Substitutions at a nanobody's interface with an ABM domain-containing protein

The binder covers a mostly helical surface of its target, an ABM domain-containing protein, along with an adjoining loop and strand. Acidic and small polar side chains lie toward one end of this patch, and phenylalanine, isoleucine and proline side chains toward the other. The binder is a nanobody, with three variable loops (CDR1, CDR2 and CDR3) on a conserved framework. All structures and outcomes here are computed predictions, not laboratory measurements.

Target sequence: MKNVIVAQISVKKEFNTEFLDFAEIMVTKSNNEDGCITYRLNKDVYNDNEYLFYEEYINKEAIDFHNTSSHFIDFINKISPMLLKEPIINIY

Starting nanobody: EVQLVESGGGLVQPGRSLTLSCAASGFISSEDVMGWYRQAPGKQRELVAAIAGGITRDADSVKGRFTISRDNAKNSIYLQMNSLRPEDTALYYCAAFNWKLLRFYWGQGTQVTVSS

Backbone model:
Amino acid sequence: MKNVIVAQISVKKEFNTEFLDFAEIMVTKSNNEDGCITYRLNKDVYNDNEYLFYEEYINKEAIDFHNTSSHFIDFINKISPMLLKEPIINIY
Amino acid sequence: EVQLVESGGGLVQPGRSLTLSCAASGFISSEDVMGWYRQAPGKQRELVAAIAGGITRDADSVKGRFTISRDNAKNSIYLQMNSLRPEDTALYYCAAFNWKLLRFYWGQGTQVTVSS
């Protein structure tokens, strides 16, 4: 069963600080979800506007809970105008 | 691109029922989240109910009274609202989330007013 999400996000450089402020809230609240095993944000060491979210959930229902949460919806709405290009998202 | 069109709102008395409908045009898979959100005057938009795959989630304030359903063949979702209360008065929005694109699509909203 696929339950790991890797999301690669490119942020416009003028929004780096604001993006990270919103991302901190997202990481904190996502890790408090009962079905979330791990929710991590990593920054590319060579490109300081390139980020990777590593997300691991106990099952598909936990992913669906995450994707309907207010903190997820709020985060997506706030960061949408900050994106440099379309995200790359894979499920494993 | 996805467009969402809500219908079914109106003025109703407390204790009565309404069914909201939302038709989506464009690409939406059964794995994408669709849902109903509402916004009362002076308040923030809040989740009412959502559905993805066969899994539903309801807000605590409507649990046991509202039921979301989805017809994949018609690319539509519905909200059955029973035992309506004045505090359910709000503009109700249909939403769809494409998790692969990290993008929300919103309808224009349909007004539900519950008053004597």

Residues are numbered sequentially along each chain, not by an antibody convention. Every substitution is in the binder, and each trial is made on and compared with the working design, the best one so far.

1. K100I replaces a CDR3 lysine that only grazes target P87 and I89. The variant is a poorer predicted binder, and the starting sequence stays as the working design. The nanobody cannot be placed reliably on the target, so there are no new contacts to explain the result.

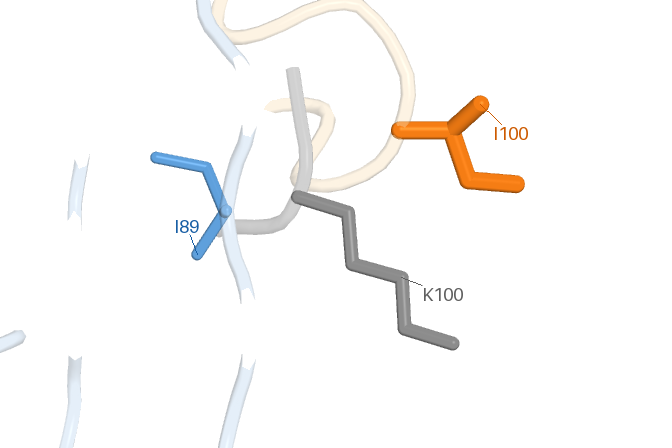
K100I beside target I89, with the old side chain in gray, the new one in orange and the target in blue. These views use one predicted model apiece and draw its polar contacts as dashes; some don't hold up in repeat predictions, and the text doesn't count them.

2. K100M puts an unbranched hydrophobic side chain at the same position, on the edge of target P87 and I89. It is predicted to be deleterious and is dropped. Placement is again uncertain. Both substitutions remove a positive charge, but the lysine's faint contacts do not show why that would matter.

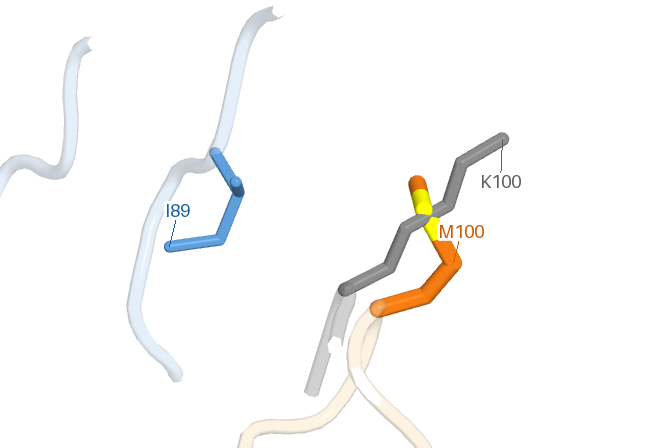
K100M beside target I89.

3. I28V/G53N/W99L/F104L alters all three loops. Binder I28 and G53 have no lasting contacts, whereas W99 lies against target I89 and I91, and F104 against target F72, I73 and I76. The set is predicted to be neutral and is not kept. L99 shifts to target N67, L104 only brushes target N77, N53 skims target K60 and D64, and V28 stays clear. Gains and losses may cancel, but they cannot be separated here.

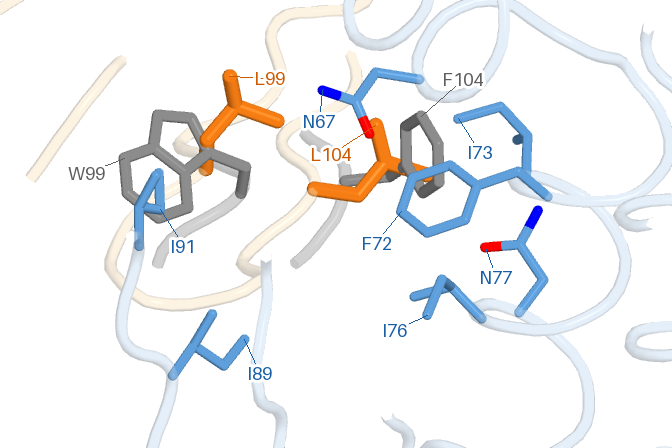
W99L and F104L with target N67, F72, I73, I76, N77, I89 and I91.

4. F97L/W99L exchanges two CDR3 aromatics for leucines. F97 rests on target F72 and I76, and W99 on target I89 and I91. The modelled interface improves greatly, and this becomes the working design. L97 keeps both partners, while L99 settles against target N67 and F72. Binder F104 trades target F72 for N77, and binder Y37 leaves target I73. Two smaller side chains may fit around target F72 more easily than the rings, although neither substitution can be credited alone.

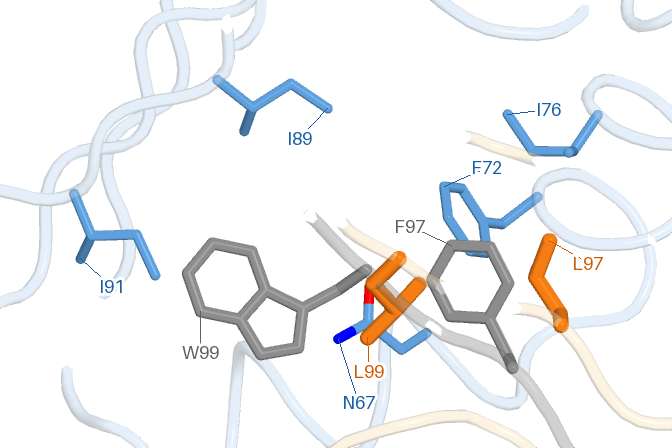
F97L and W99L with target N67, F72, I76, I89 and I91.

5. G53D/G54H/K100L/L102I changes two CDR2 glycines that skim target D64, the lysine near target I89, and a leucine that sits among target I76, P87 and I89 with a backbone hydrogen bond to target S80. The result is a much poorer predicted binder and is discarded. H54 meets target K60 and E61 and hydrogen-bonds to D64, and L100 contacts target I89, but I102 loses the backbone bond. That loss, an aspartate near acidic target D64, or reduced loop flexibility could each outweigh the added contacts.

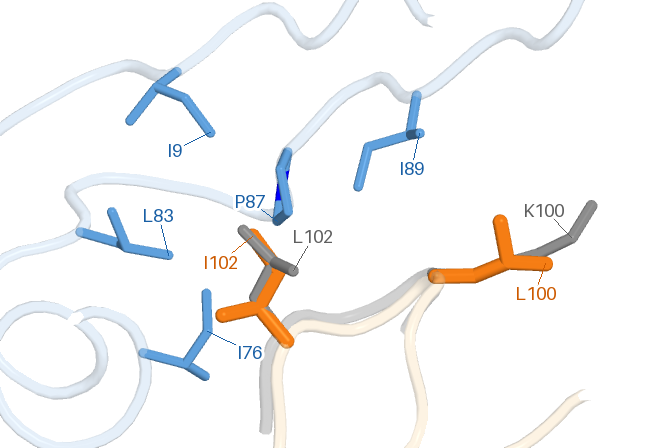
K100L and L102I with target I9, I76, L83, P87 and I89.

6. L102I is now made alone, moving the branch point of the side chain lodged among target I76, P87 and I89. The modelled interface deteriorates, so leucine stays. Isoleucine keeps these partners and the backbone bond to target S80, and even adds target I79 and L83. The contacts do not explain the decline, though branching next to the backbone may strain the loop.

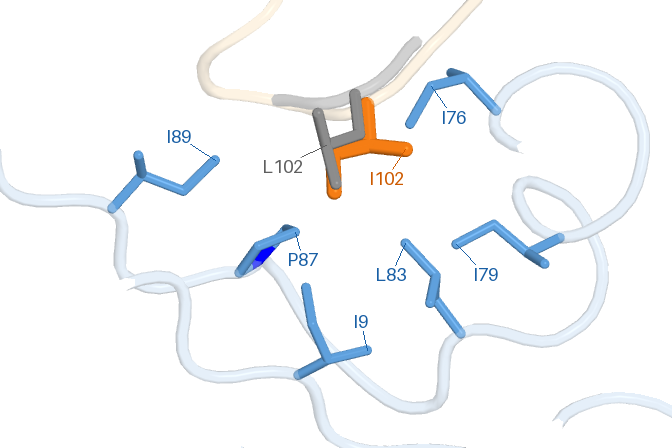
L102I among target I9, I76, I79, L83, P87 and I89.

7. R57Q replaces a CDR2 arginine that lies along target F65, T68 and S69 and hydrogen-bonds to the backbone of the first two. This is a far better predicted binder and becomes the working design. Glutamine still touches target F65 and T68, retains the bond to the F65 backbone, and bonds to the T68 side chain. Binder L47 gains target S70, and binder I55 gains target F65. A shorter, neutral amide plausibly satisfies these polar groups while letting its neighbours sit closer.

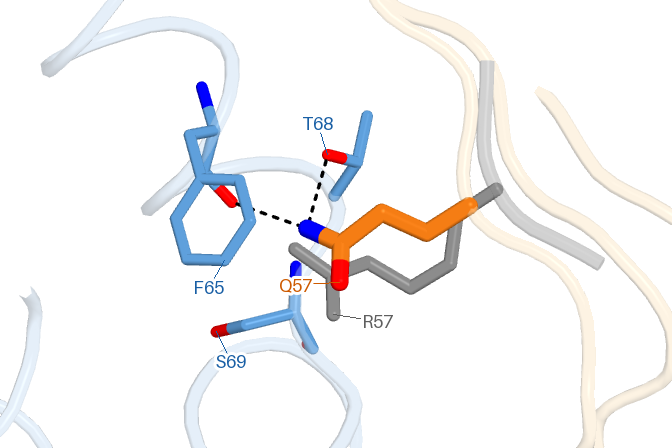
R57Q with target F65, T68 and S69.

8. A50S/A52K/L101I/F104S spans CDR2 and CDR3. A50 touches target T68, A52 grazes target D64, N67 and T68, L101 leans on target E86, and F104 covers target I73, I76 and N77. Predicted binding is essentially unchanged, and the working design stands. S50 hydrogen-bonds to the target T68 backbone, K52 makes a salt bridge with target D64 and a hydrogen bond to N67, S104 bonds to target N77, and I101 keeps its partner. The new polar bonds may only repay the cost of shedding water and losing the phenyl ring.

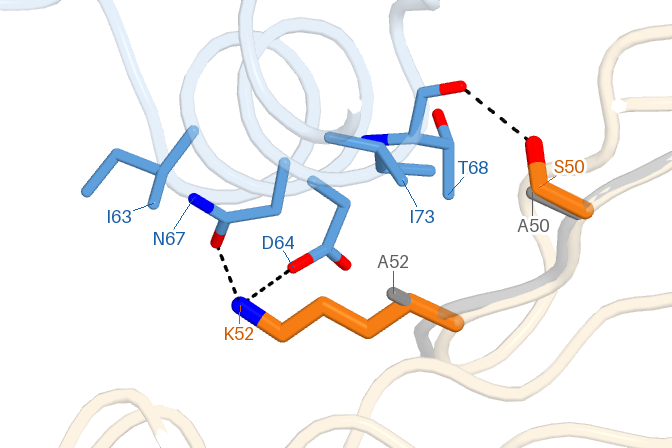
A50S and A52K with target I63, D64, N67, T68 and I73.

9. A52L enlarges the alanine that just reaches target D64, N67 and T68. The substitution is predicted to be neutral and is not adopted. Leucine presses against target D64 and N67, while binder E31 loses both a salt bridge to target K60 and an unfavourable approach to target D64. There appears to be room for leucine, with little net reward.

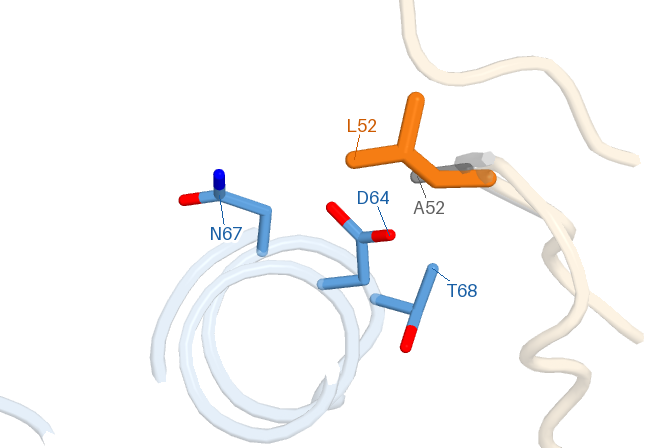
A52L with target D64, N67 and T68.

10. I55V trims one carbon from a CDR2 residue lying on target E61, D64 and F65. The modelled interface is about as good as before, and isoleucine is retained. Valine holds target D64 and F65 but no longer reaches E61, which suggests that this last contact contributes little.

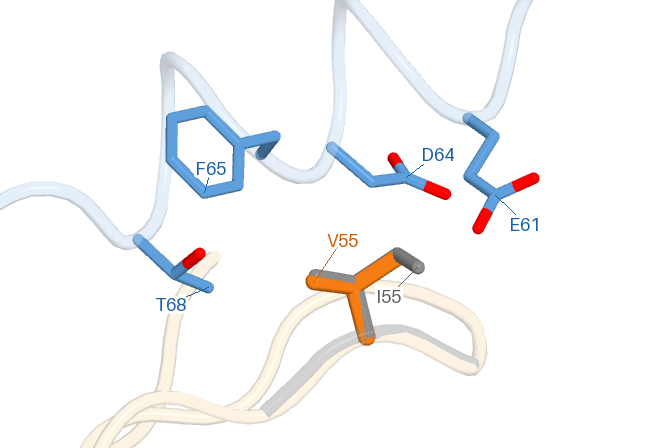
I55V with target E61, D64, F65 and T68.

11. A52N/L97D/L99S/K100R changes the alanine near target D64, the two leucines on target F72 and the lysine beside target I89. The combination is predicted to be strongly deleterious and is rejected. No dependable bound arrangement emerges. A likely cause is the charged and polar groups now facing the hydrophobic patch at target F72 and I76, though no single substitution is isolated.

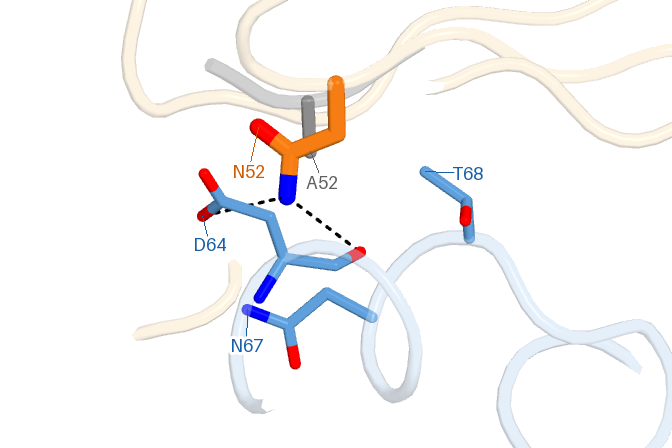
A52N with target D64, N67 and T68.

12. A50Y/K100F puts aromatic rings in place of the alanine against target T68 and the lysine bordering target P87 and I89. The modelled interface deteriorates sharply, and neither is kept. Y50 reaches target T68 and I73, and F100 reaches target I89 and I91, but binder L47, I55 and L97 lose target S70, E61 and I76, respectively. The added bulk may prop the two surfaces apart.

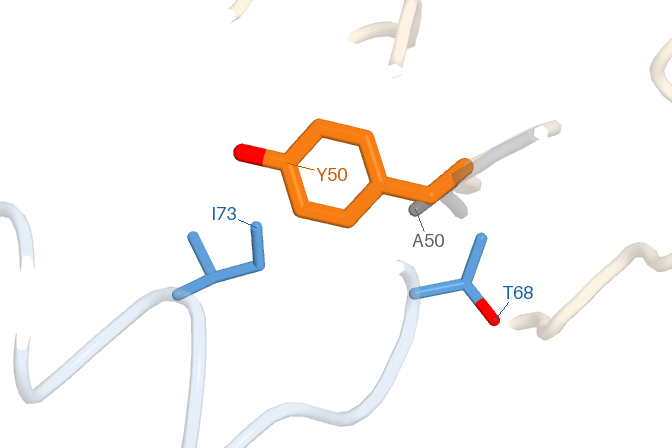
A50Y with target T68 and I73.

13. G54A/L102I adds a methyl group to the glycine near target D64 and rebranches the leucine among target I76, P87 and I89. The pair gives a much poorer predicted binder and is set aside. A54 has no stable partner, and I102 adds target L83 but loses the backbone bond to target S80. L102I was already unfavourable alone in trial 6, and losing a flexible glycine may add to the cost.

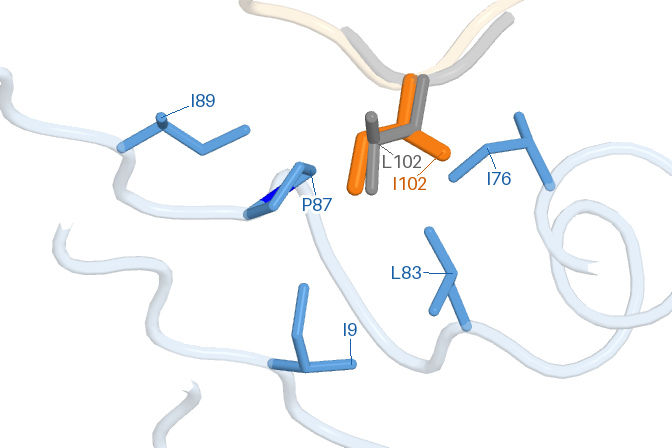
L102I with target I9, I76, L83, P87 and I89.

14. I55R introduces a long, positive side chain where isoleucine contacts target E61, D64 and F65. It is predicted to be highly deleterious, leaving the working design unchanged. Arginine touches target D64 and F65, and binder Y37 regains target I73, but no salt bridge forms despite the nearby acids. Since valine is tolerated, this site probably suits a compact hydrophobic group better than an unpaired charge.

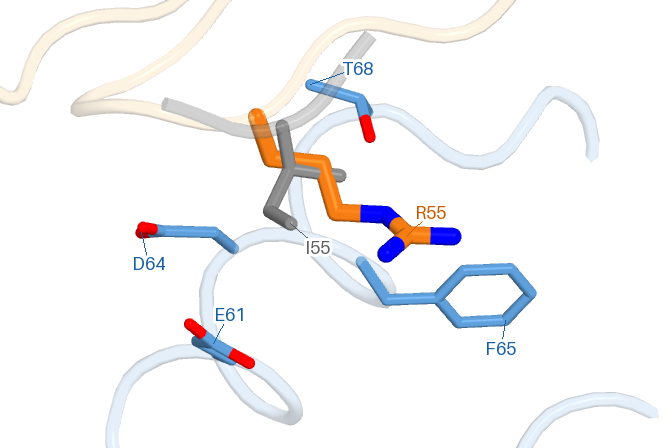
I55R with target E61, D64, F65 and T68.

15. A52Y places a phenol ring where alanine lightly meets target D64, N67 and T68. The variant is a far poorer predicted binder and is dropped. Tyrosine contacts all three, while binder E31 moves away from target K60 and D64, and binder I55 from target E61. Similar losses were harmless in trials 9 and 10, so the likelier problem is a rigid ring too large for a space that accepts leucine.

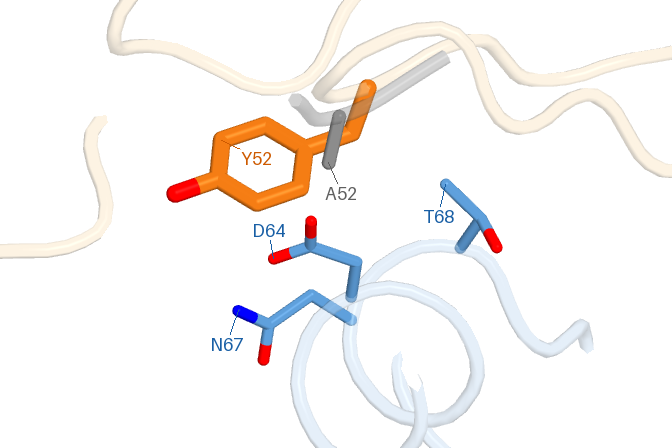
A52Y with target D64, N67 and T68.

16. V33P/I55P/Q57Y/L97Y reaches into every loop. V33 touches target N67, I55 lies on target E61, D64 and F65, Q57 hydrogen-bonds to target F65 and T68, and L97 rests on target F72 and I76. The predicted effect is severely deleterious, and nothing is carried forward. The complex is too uncertain for its contacts to be read. Prolines could distort the backbone and tyrosines could crowd the interface, but their shares are unknown.

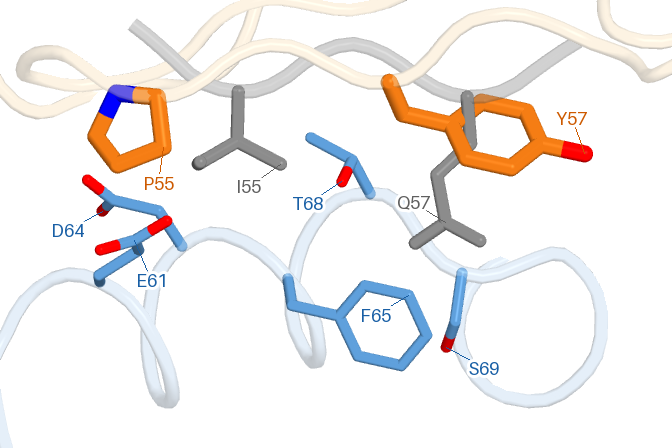
I55P and Q57Y with target E61, D64, F65, T68 and S69.

17. L99D/R103Y replaces the leucine on target N67 and F72, together with a CDR3 arginine that has no regular partner. The modelled interface deteriorates greatly, so both are discarded. D99 leaves its site and only grazes target I89, Y103 brushes target I76 and S80, and binder L97 loses target I76. Aspartate is costly to bury against a phenyl ring, which may be what loosens this hydrophobic cluster.

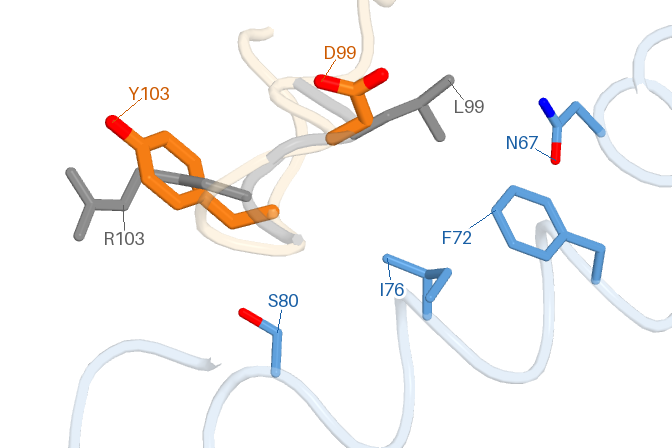
L99D and R103Y with target N67, F72, I76 and S80.

18. L101F enlarges the CDR3 leucine that leans on target E86. The change is predicted to be neutral, and leucine remains. Phenylalanine keeps the same partner, although binder L102 loses its backbone bond to target S80. Together with the isoleucine in trial 8, this suggests that position 101 accepts several hydrophobic shapes.

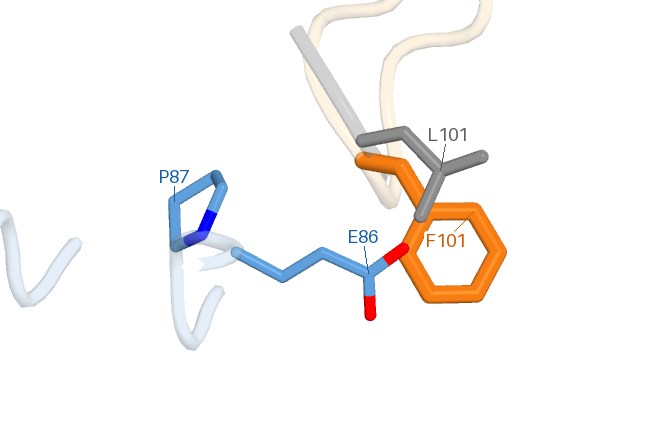
L101F with target E86 and P87.

19. A52L/G53H/K100M/F104L changes two residues that skim target D64, the lysine near target P87 and I89, and the phenylalanine over target I73, I76 and N77. The variant is a better predicted binder and becomes the working design. L52 and H53 both contact target D64, the histidine with a hydrogen bond, while M100 meets target I89 and L104 keeps target N77. Binder Y37 now touches target I73 and hydrogen-bonds to D74, though binder E31 loses its salt bridge and binder I55 leaves target F65. The new hydrogen bonds may explain the gain, but no substitution is isolated. A52L alone was neutral and K100M was unfavourable in the starting sequence, so context appears to matter.

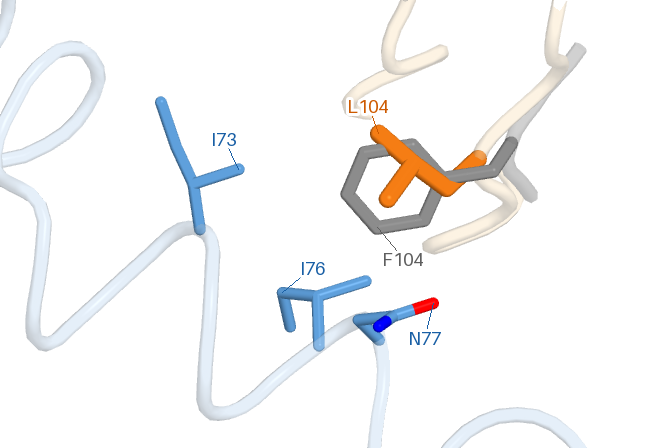
F104L with target I73, I76 and N77.

The best design overall comes from trial 19 and carries A52L/G53H/R57Q/F97L/W99L/K100M/F104L. It is a far better predicted binder than the start, with a confidently modelled interface.

Final nanobody: EVQLVESGGGLVQPGRSLTLSCAASGFISSEDVMGWYRQAPGKQRELVAAILHGITQDADSVKGRFTISRDNAKNSIYLQMNSLRPEDTALYYCAALNLMLLRLYWGQGTQVTVSS

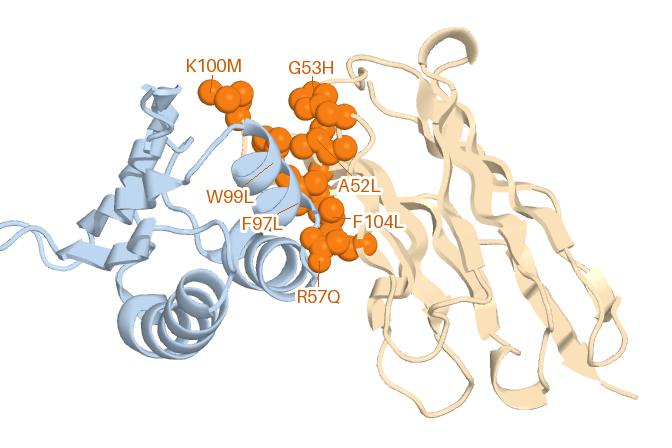
The final complex, with the target in pale blue, the binder in pale orange and the side chains that differ from the start as orange spheres.

On the hydrophobic part of this target, the predictions favour aliphatic side chains in CDR3. Leucines at binder positions 97 and 99 together cover target F72, I73, I76 and N67, and a leucine at 102, preferred over isoleucine, sits among target I76, P87 and I89. Binder positions 101 and 104 appear more forgiving, while methionine at 100 is supported only in combination.

On the polar part, the predictions favour glutamine at binder position 57 for hydrogen bonds to target F65 and T68, and isoleucine or valine at binder position 55. The best design keeps small residues at 50 and 54, presents leucine and histidine at 52 and 53 to target D64, and rests its framework residues Y37 and L47 on target I73.

The predictions argue against tyrosine at binder position 52 and arginine at 55. Less directly, from combined substitutions, they also argue against aspartate at 97 or 99, a large ring at 50, and prolines at contact positions. Extra contacts alone are a poor guide, since several variants touch more of the target yet are poorer predicted binders.